Side-chain changes in a minibinder designed against a pyocin S6 family immunity protein

Target, a pyocin S6 family toxin immunity protein from Pseudomonas helleri: MGDANRELWRGSISVLPLNKSEVTMRLRLTGFFPESTGDDRVKFKFFIDDSLQNSALAIMRWTHLEEALCGEQALTPDQAALFAKLLDEPQIIDLTLFIGCVS

Starting binder, 92 residues: NNKLVKKLLKKISRKLKDIIKELRSSYKEELSPEEAAEKIISPLAEDFGGSRKFFELVAEIEKEFKKKNPKSIEEAIEIIADTVKKFKEKNQ

The two are predicted to dock like this:
């Protein structure tokens, strides 16, 4: 009889497609001017590298990347300030910011 | 811009219907609700991901997902479709 835990893990790994299994999921921060400006275009985009990922998750009070599934979350002003410091990007504190997970 | 927002949301809604049809025709039973949502939202993001209004819509979808915690692919689809419909109504 096989090890039930090992069979589940082996099955999960073996069914992942090569491109999907090897696509790295990353957090991305996206920024817009305030809505009052009337400018709807993206003004800031930052892909959070692996070395910063755990800090970014902590700012969002997330424990793993899958909590960003399904799209985007608007940052609170406090979260925006923490990301501005984390990324050394002080100018983003005045933007409307969204964080999401991309592959 | 109220006209531009309405036009954008109409385009999103139209593409959403096409994506949902494609997903249902190629759906495999091992997809999680979260994986299904990604397969719906990612193609939308390719076309509309340069727009603030799209980011607002996707953020609303995520809020509803966390609130309703869907247990099936069909529940996930319903949440997304209903959220888009309500978002369009708010922006009419």
């Amino acid at each position: 009889m096989g090890d039930a835990n090992r069979e589940l893990w082996r099955g999960s790994i073996s069914v992942l497609p090569l491109n999907k299994s090897e696509v790295t999921m990353r957090l991305r921060l996206t920024g817009f001017f305030p809505e009052s400006t009337g400018d709807d275009r993206v003004k800031f985009k930052f892909f959070i590298d692996d070395s910063l990922q755990n800090s970014a998750l902590a700012i969002m009070r997330w424990t793993h990347l899958e909590e960003a599934l399904c799209g985007e979350q608007a940052l609170t002003p406090d979260q925006a300030a923490l990301f501005a410091k984390l990324l050394d990007e002080p100018q983003i504190i005045d933007l409307t910011l969204f964080i999401g997970c991309v592959s | 811009n109220n006209k531009l927002v309405k036009k954008l949301l109409k385009k999103i809604s139209r593409k959403l219907k096409d994506i949902i049809k494609e997903l249902r025709s190629s759906y495999k039973e091992e997809l999680s609700p979260e994986e299904a949502a990604e397969k719906i939202i990612s193609p939308l993001a390719e076309d509309f991901g340069g727009s603030r209004k799209f980011f607002e819509l996707v953020a609303e979808i995520e809020k509803e997902f966390k609130k309703k915690n869907p247990k099936s692919i069909e529940e996930a689809i319903e949440i997304i479709a209903d959220t888009v419909k309500k978002f369009k109504e708010k922006n009419q």

The starting design met the target mainly through helix 3 and the loop before it. Binder Arg52 and Phe55 lay against strands bearing target Thr30, Phe32, Thr96 and Phe98, near the acidic Glu35 and Asp40. Farther along the helix, binder Val58 and Glu62 reached the target loop containing Gly71 and Glu72.

All structures and effects described here were predicted by modelling, and none was checked by experiment. Each candidate was made from, and compared with, the best design up to that point, called the reference. Changes always refer to binder residues.

1. Glu34→Gln + Arg52→Pro was disfavored by the calculation, and no reliable complex emerged. Glu34, in helix 2, had only grazed target Cys70. Arg52 had packed against target Phe32, Glu35, Asp40 and Thr96, with hydrogen bonds to Thr96, Asp40 and the Phe33 backbone. Proline lacks both the long side chain and the backbone NH, making it the likelier cause, although the changes were not separated.

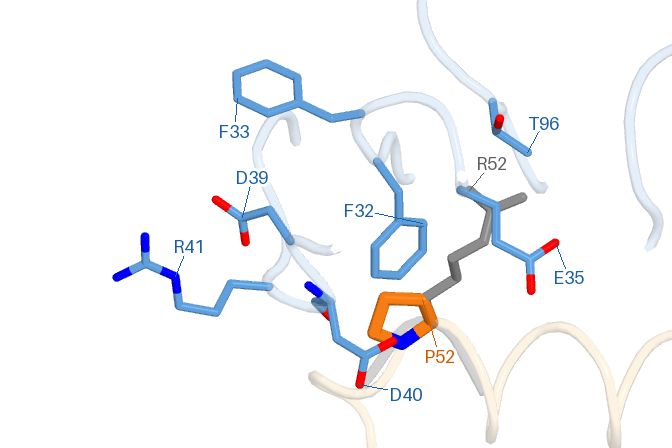
Arg52→Pro overlaid on the reference pose near target Phe32, Glu35 and Asp40, with the old side chain gray, the new one orange and target residues blue. In every panel, a dashed line is a polar contact in that particular model; a bond that most other predictions lack is treated as absent in the text.

2. Phe55→Asn + Glu56→Met was expected to give a weaker binder, with no dependable pose. Phe55 had rested on target Thr30, Phe32, Glu72 and Phe98, a partly aromatic surface that a small amide would cover poorly. Glu56 had touched target Phe98 and sat near the like-charged Glu35. Any benefit from removing that charge could not be judged in this pair.

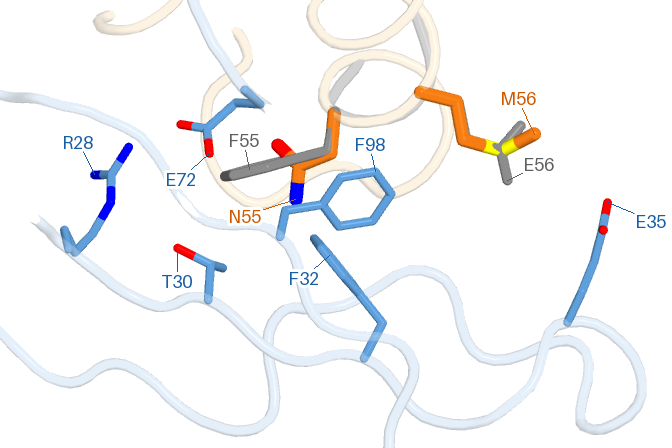
Phe55→Asn + Glu56→Met overlaid on the reference pose beside target Phe32, Glu35 and Phe98.

3. The calculation disfavored Arg52→Lys and could not place the binder with confidence. Lysine kept the positive charge near target Glu35 and Asp40 but offered fewer hydrogen-bond donors than arginine. In this reference, charge alone was apparently insufficient.

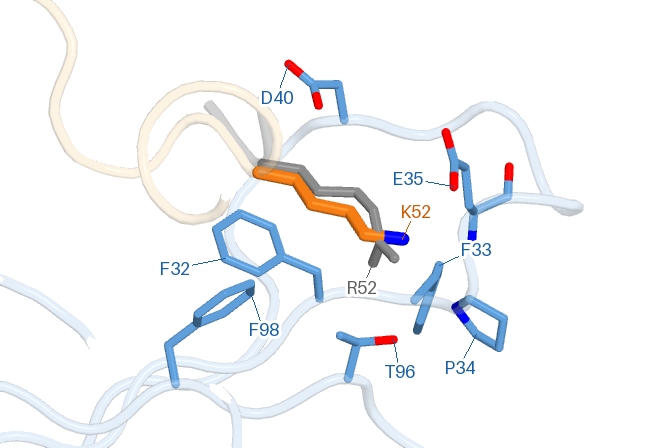
Arg52→Lys superimposed on the reference pose among target Phe33, Glu35, Asp40 and Thr96.

4. Phe55→Lys was also disfavored, leaving the binding mode unresolved. Lysine might have paired with target Glu72, but it replaced a flat ring with a flexible, charged chain beside target Phe32 and Phe98. The lost nonpolar packing probably mattered more.

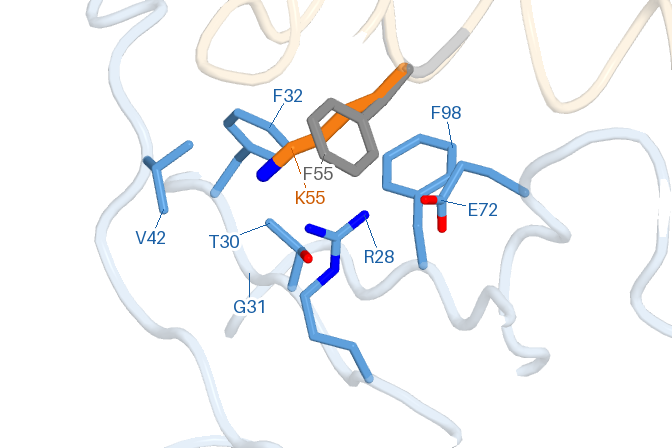
Phe55→Lys superimposed on the reference pose near target Phe32, Glu72 and Phe98.

5. For Gly50→Phe, weaker binding was predicted. Gly50, in the loop before helix 3, had made only glancing contact with target Phe32, Asp40, Arg41 and Val42. A bulky hydrophobic group may have suited this partly charged edge poorly, but the candidate yielded no trustworthy pose to show it.

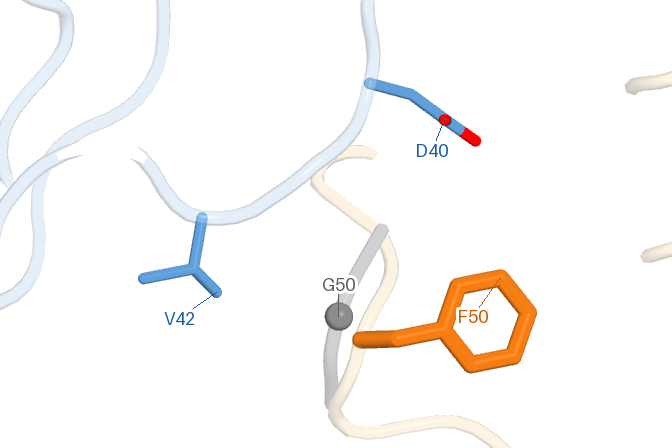
Gly50→Phe with target Asp40 and Val42.

6. Ala59→Leu + Lys66→Arg was disfavored by the calculation and did not dock convincingly. Ala59 had packed against target Phe98, whereas Lys66 had only brushed target Trp62, Glu67 and Gln73. Leucine may have crowded a spot where a methyl group fitted, but neither change was examined alone.

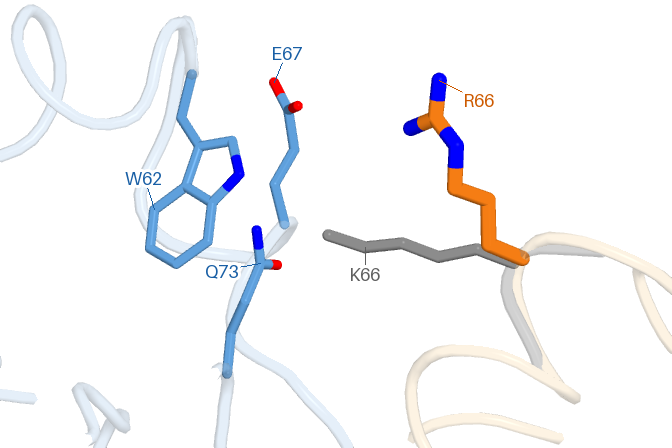
Lys66→Arg overlaid on the reference pose near target Trp62, Glu67 and Gln73.

7. Gly50→Ile was expected to weaken binding, and its placement was uncertain. Like phenylalanine, isoleucine introduced hydrophobic bulk near target Asp40 to Val42, and its β-branch may have restricted the binder loop. Glycine's faint contacts did not explain the result.

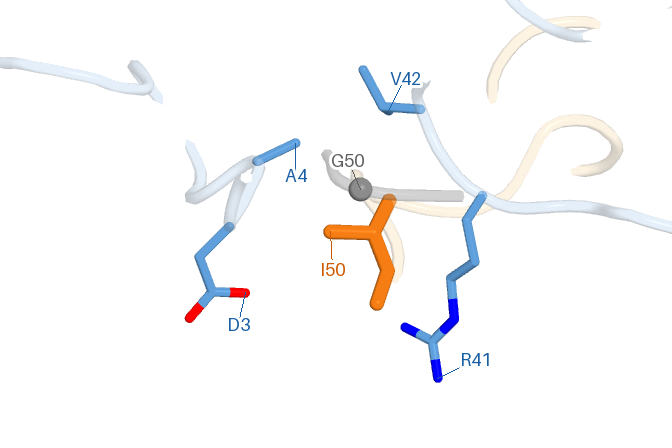
Gly50→Ile beside target Arg41 and Val42.

8. Phe55→Tyr was disfavored, again without a credible pose. The aromatic ring was retained and only a hydroxyl added. This suggested that the surface formed by target Thr30, Phe32, Glu72 and Phe98 offered little room, or no suitable partner, for a polar group at the ring tip.

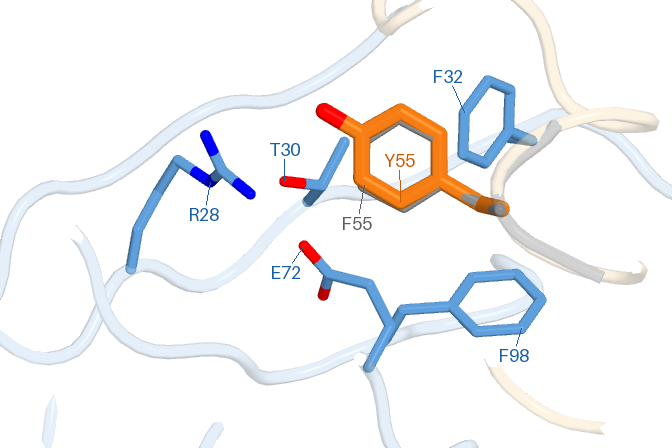
Phe55→Tyr among target Thr30, Phe32, Glu72 and Phe98.

9. With Arg52→Asn + Phe55→His, a weaker binder was expected and no complex was reliably modelled. Asparagine was probably too short to span target Phe33, Asp40 and Thr96, while histidine offered a smaller, more polar ring to target Phe32 and Phe98. Either could have been responsible.

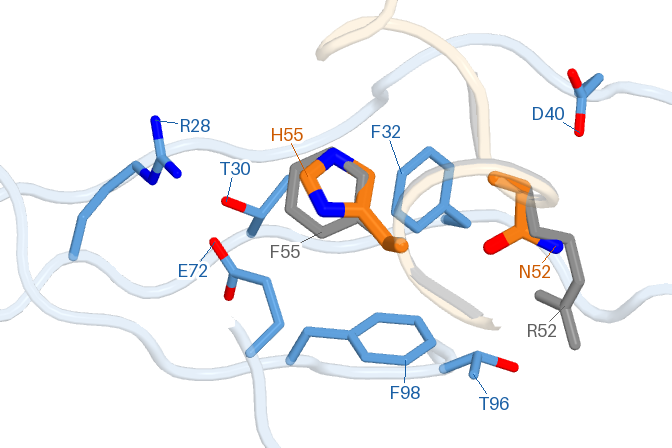
Arg52→Asn + Phe55→His laid onto the reference pose near target Phe32, Asp40, Thr96 and Phe98.

10. The calculation disfavored Ser51→Arg + Arg52→Met, for which no pose was convincing. Ser51, in the loop, had hydrogen-bonded to target Asp40. Methionine kept a long chain at position 52 but had no charge or side-chain donors, and an arginine one position earlier apparently did not compensate. The separate effects remained unknown, and the starting design was still the reference.

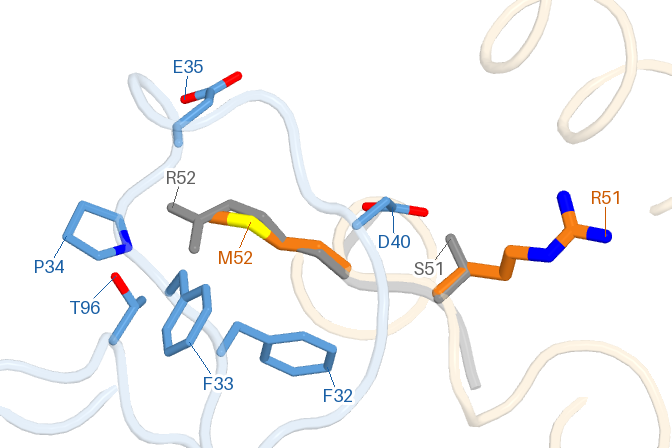
Ser51→Arg + Arg52→Met laid onto the reference pose near target Phe33, Glu35 and Asp40.

11. Ile41→Arg + Ser42→Gln was favored by the calculation. In helix 2, Ile41 had scarcely reached target Cys70, whereas Arg41 hydrogen-bonded to that residue's backbone. Neither serine nor glutamine at position 42 made a persistent target contact. A long donor reaching the target loop was a plausible source of the gain, though neither change was isolated. Both were carried into the new reference.

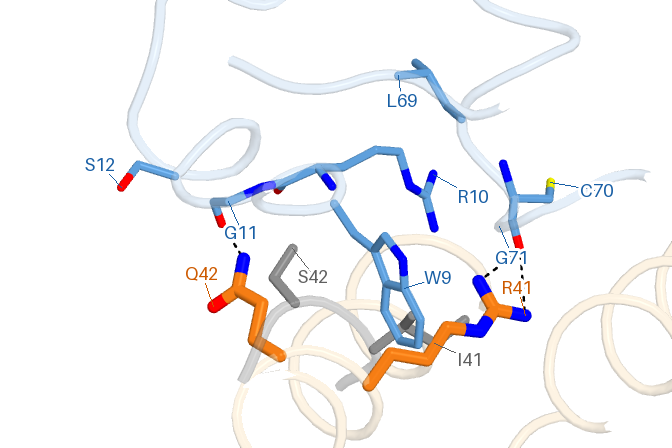
Ile41→Arg + Ser42→Gln beside target Leu69, Cys70 and Gly71.

12. Val58→Ala was expected to give a much stronger binder. Val58 had packed against target Gly71 and Glu72. Ala58 still packed against Glu72 and also formed a backbone-to-backbone hydrogen bond with it, suggesting that the smaller side chain let helix 3 approach more closely.

The pose shifted, bringing binder Glu34 and Glu38 against target Leu69 and binder Arg41 near the like-charged target Arg28. Binder Ser51 and the Arg52 backbone each lost a hydrogen bond to target Asp40, and binder Lys53 lost its salt bridge to target Glu35. The new fit apparently outweighed these costs, and the candidate became the reference.

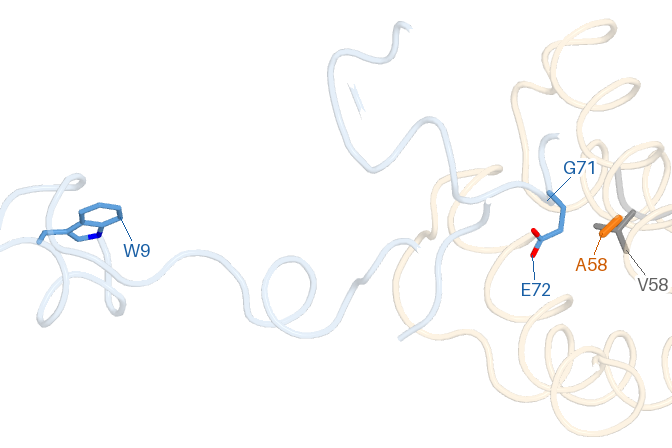
Val58→Ala beside target Gly71 and Glu72.

13. Phe55→Met was strongly disfavored. Methionine still touched target Phe32, Glu72 and Phe98 but no longer Thr30, and binder Glu62 lost its packing on target Gln73. Hydrogen bonds gained from binder Gly50 to target Val42, and from binder Ser51 and Arg52 to target Asp40, did not compensate. Position 55 seemed to need the breadth and rigidity of a phenyl ring as well as its hydrophobicity.

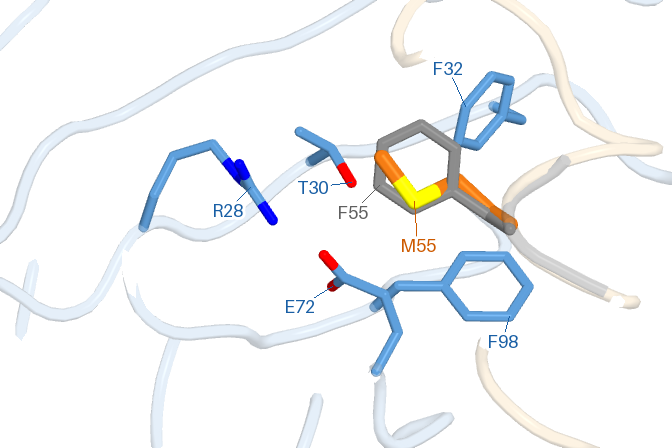
Phe55→Met among target Thr30, Phe32, Glu72 and Phe98.

14. Stronger binding was predicted for Glu38→Asn. This helix 2 position kept its packing on target Leu69 and gained a hydrogen bond to target Ser103, while binder Arg41 gained one to the target Leu69 backbone. The shorter, neutral amide, which can donate as well as accept hydrogen bonds, probably suited this spot better than a carboxylate. The change was retained in the reference.

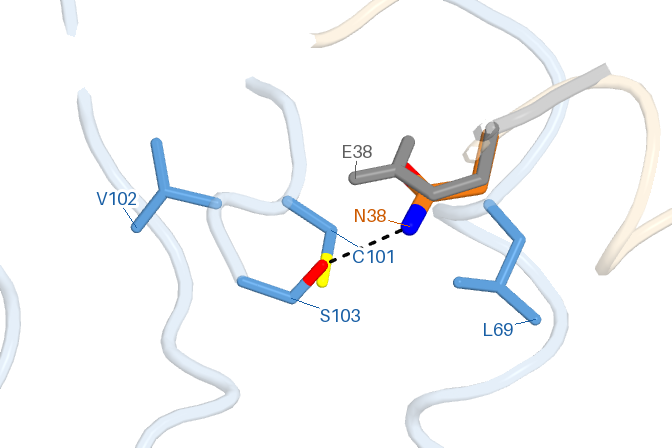
Glu38→Asn near target Leu69 and Ser103.

15. Arg52→Lys, now made in the updated reference, left predicted binding essentially unchanged. Lysine preserved packing on target Phe32, Asp40 and Thr96 and the backbone hydrogen bonds with target Phe33 and Asp40. It lost the Glu35 contact and the Thr96 hydrogen bond, while binder Ser51 regained its bond to target Asp40. The contrast with candidate 3 suggested that a better fit elsewhere had made this position more forgiving. Arginine was kept.

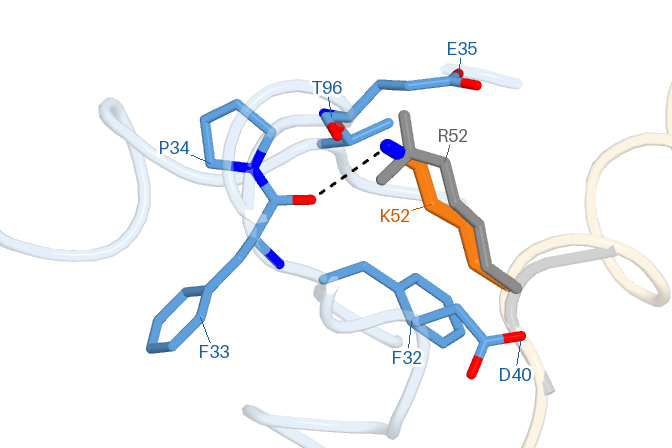
Arg52→Lys near target Phe33, Glu35, Asp40 and Thr96.

16. Arg41→Trp was expected to be a far weaker binder. In the reference, Arg41 formed a salt bridge with target Glu72 and hydrogen bonds to the backbones of target Leu69 and Cys101, despite lying near target Arg28. Tryptophan retained only the packing on target Gly71.

Binder Asn38 exchanged its bond to target Ser103 for one to the Leu69 backbone. Binder Ala58 gained contact with target Gly71, but binder Glu62 lost its bond to the target Glu72 backbone. Aromatic bulk appeared unable to replace a charged group with several donors.

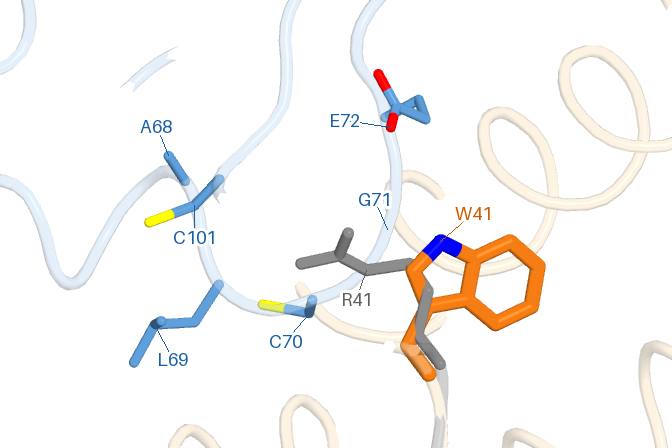
Arg41→Trp beside target Leu69, Gly71, Glu72 and Cys101.

17. The calculation strongly disfavored Arg52→Ile, and the well-defined pose was lost. Isoleucine, short, branched and uncharged, could offer no side-chain hydrogen bond to target Phe33 or Thr96. Since lysine had been tolerated in the same reference, a long, positive side chain seemed important beside target Glu35 and Asp40.

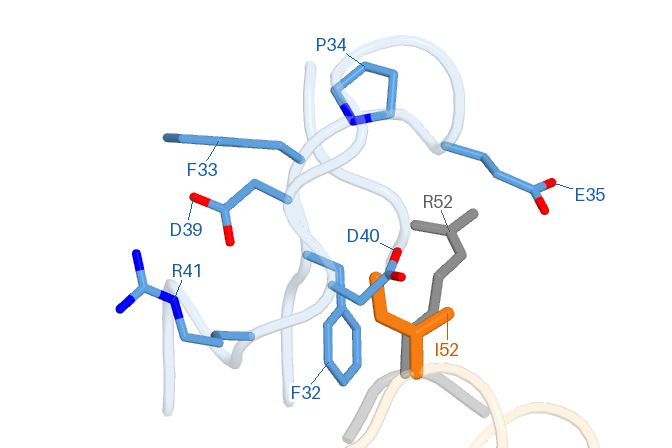
Arg52→Ile overlaid on the reference pose near target Phe32, Glu35 and Asp40.

18. Gly50→Glu was neither favored nor disfavored. Where glycine had hardly touched the target, glutamate packed on target Val42, formed a backbone-to-backbone hydrogen bond with it and made a salt bridge to target Lys45. These contacts did not explain the absence of a gain, although lost loop flexibility may have offset them. Position 50 could thus accept a side chain, at least a polar one in this later reference. The change was not adopted.

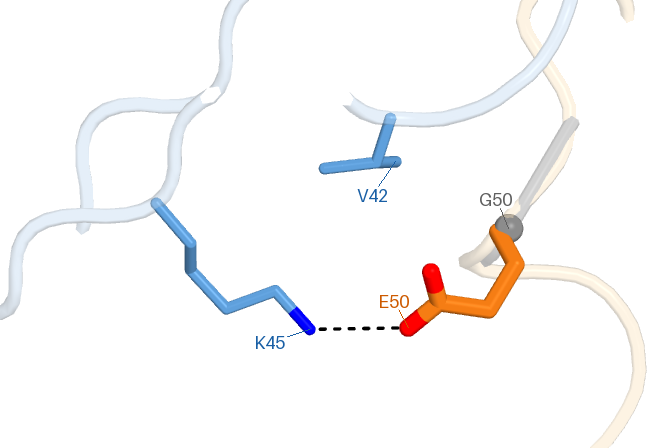
Gly50→Glu with target Val42 and Lys45.

The best design overall was candidate 14, carrying Glu38→Asn + Ile41→Arg + Ser42→Gln + Val58→Ala. It had a confidently modelled interface and was expected to be a much stronger binder than the starting design.

Final binder: NNKLVKKLLKKISRKLKDIIKELRSSYKEELSPEEAANKIRQPLAEDFGGSRKFFELAAEIEKEFKKKNPKSIEEAIEIIADTVKKFKEKNQ

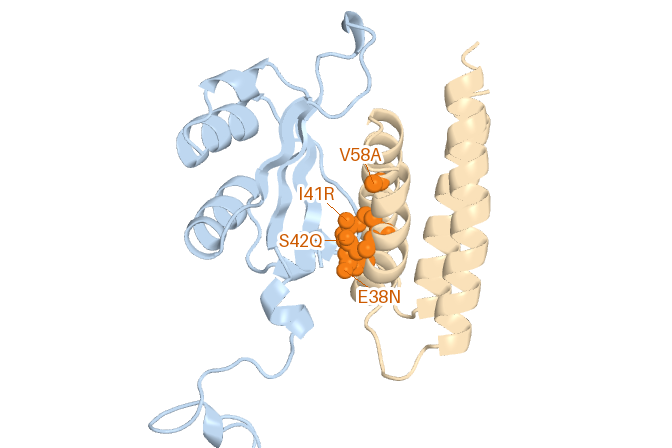
The final complex, with the target pale blue, the binder pale orange and side chains differing from the start shown as orange spheres.

For this target, the predictions favored a binder that engaged the site with two helices. On helix 3, they favored phenylalanine at position 55 against target Thr30, Phe32 and Phe98, and a long, positive side chain at 52 beside target Glu35 and Asp40. Arginine served there throughout, and lysine only in the improved design. Alanine at 58, close against target Glu72, gave the largest predicted gain. Binder Ala59 on target Phe98, and binder Glu62, Phe65 and Lys66 around target Cys70, completed this face, though their individual contributions were not established.

On helix 2, the predictions favored hydrogen-bond donors: arginine at 41 for target Glu72 and the Leu69 and Cys101 backbones, and asparagine at 38 for target Ser103. Binder Gln42 also bonded to the target Cys101 backbone in the final model but was never assessed alone. The calculations argued against every tested replacement of Phe55, uncharged residues at 52, valine's extra bulk at 58, tryptophan at 41 and, in the starting design, large hydrophobic residues at 50.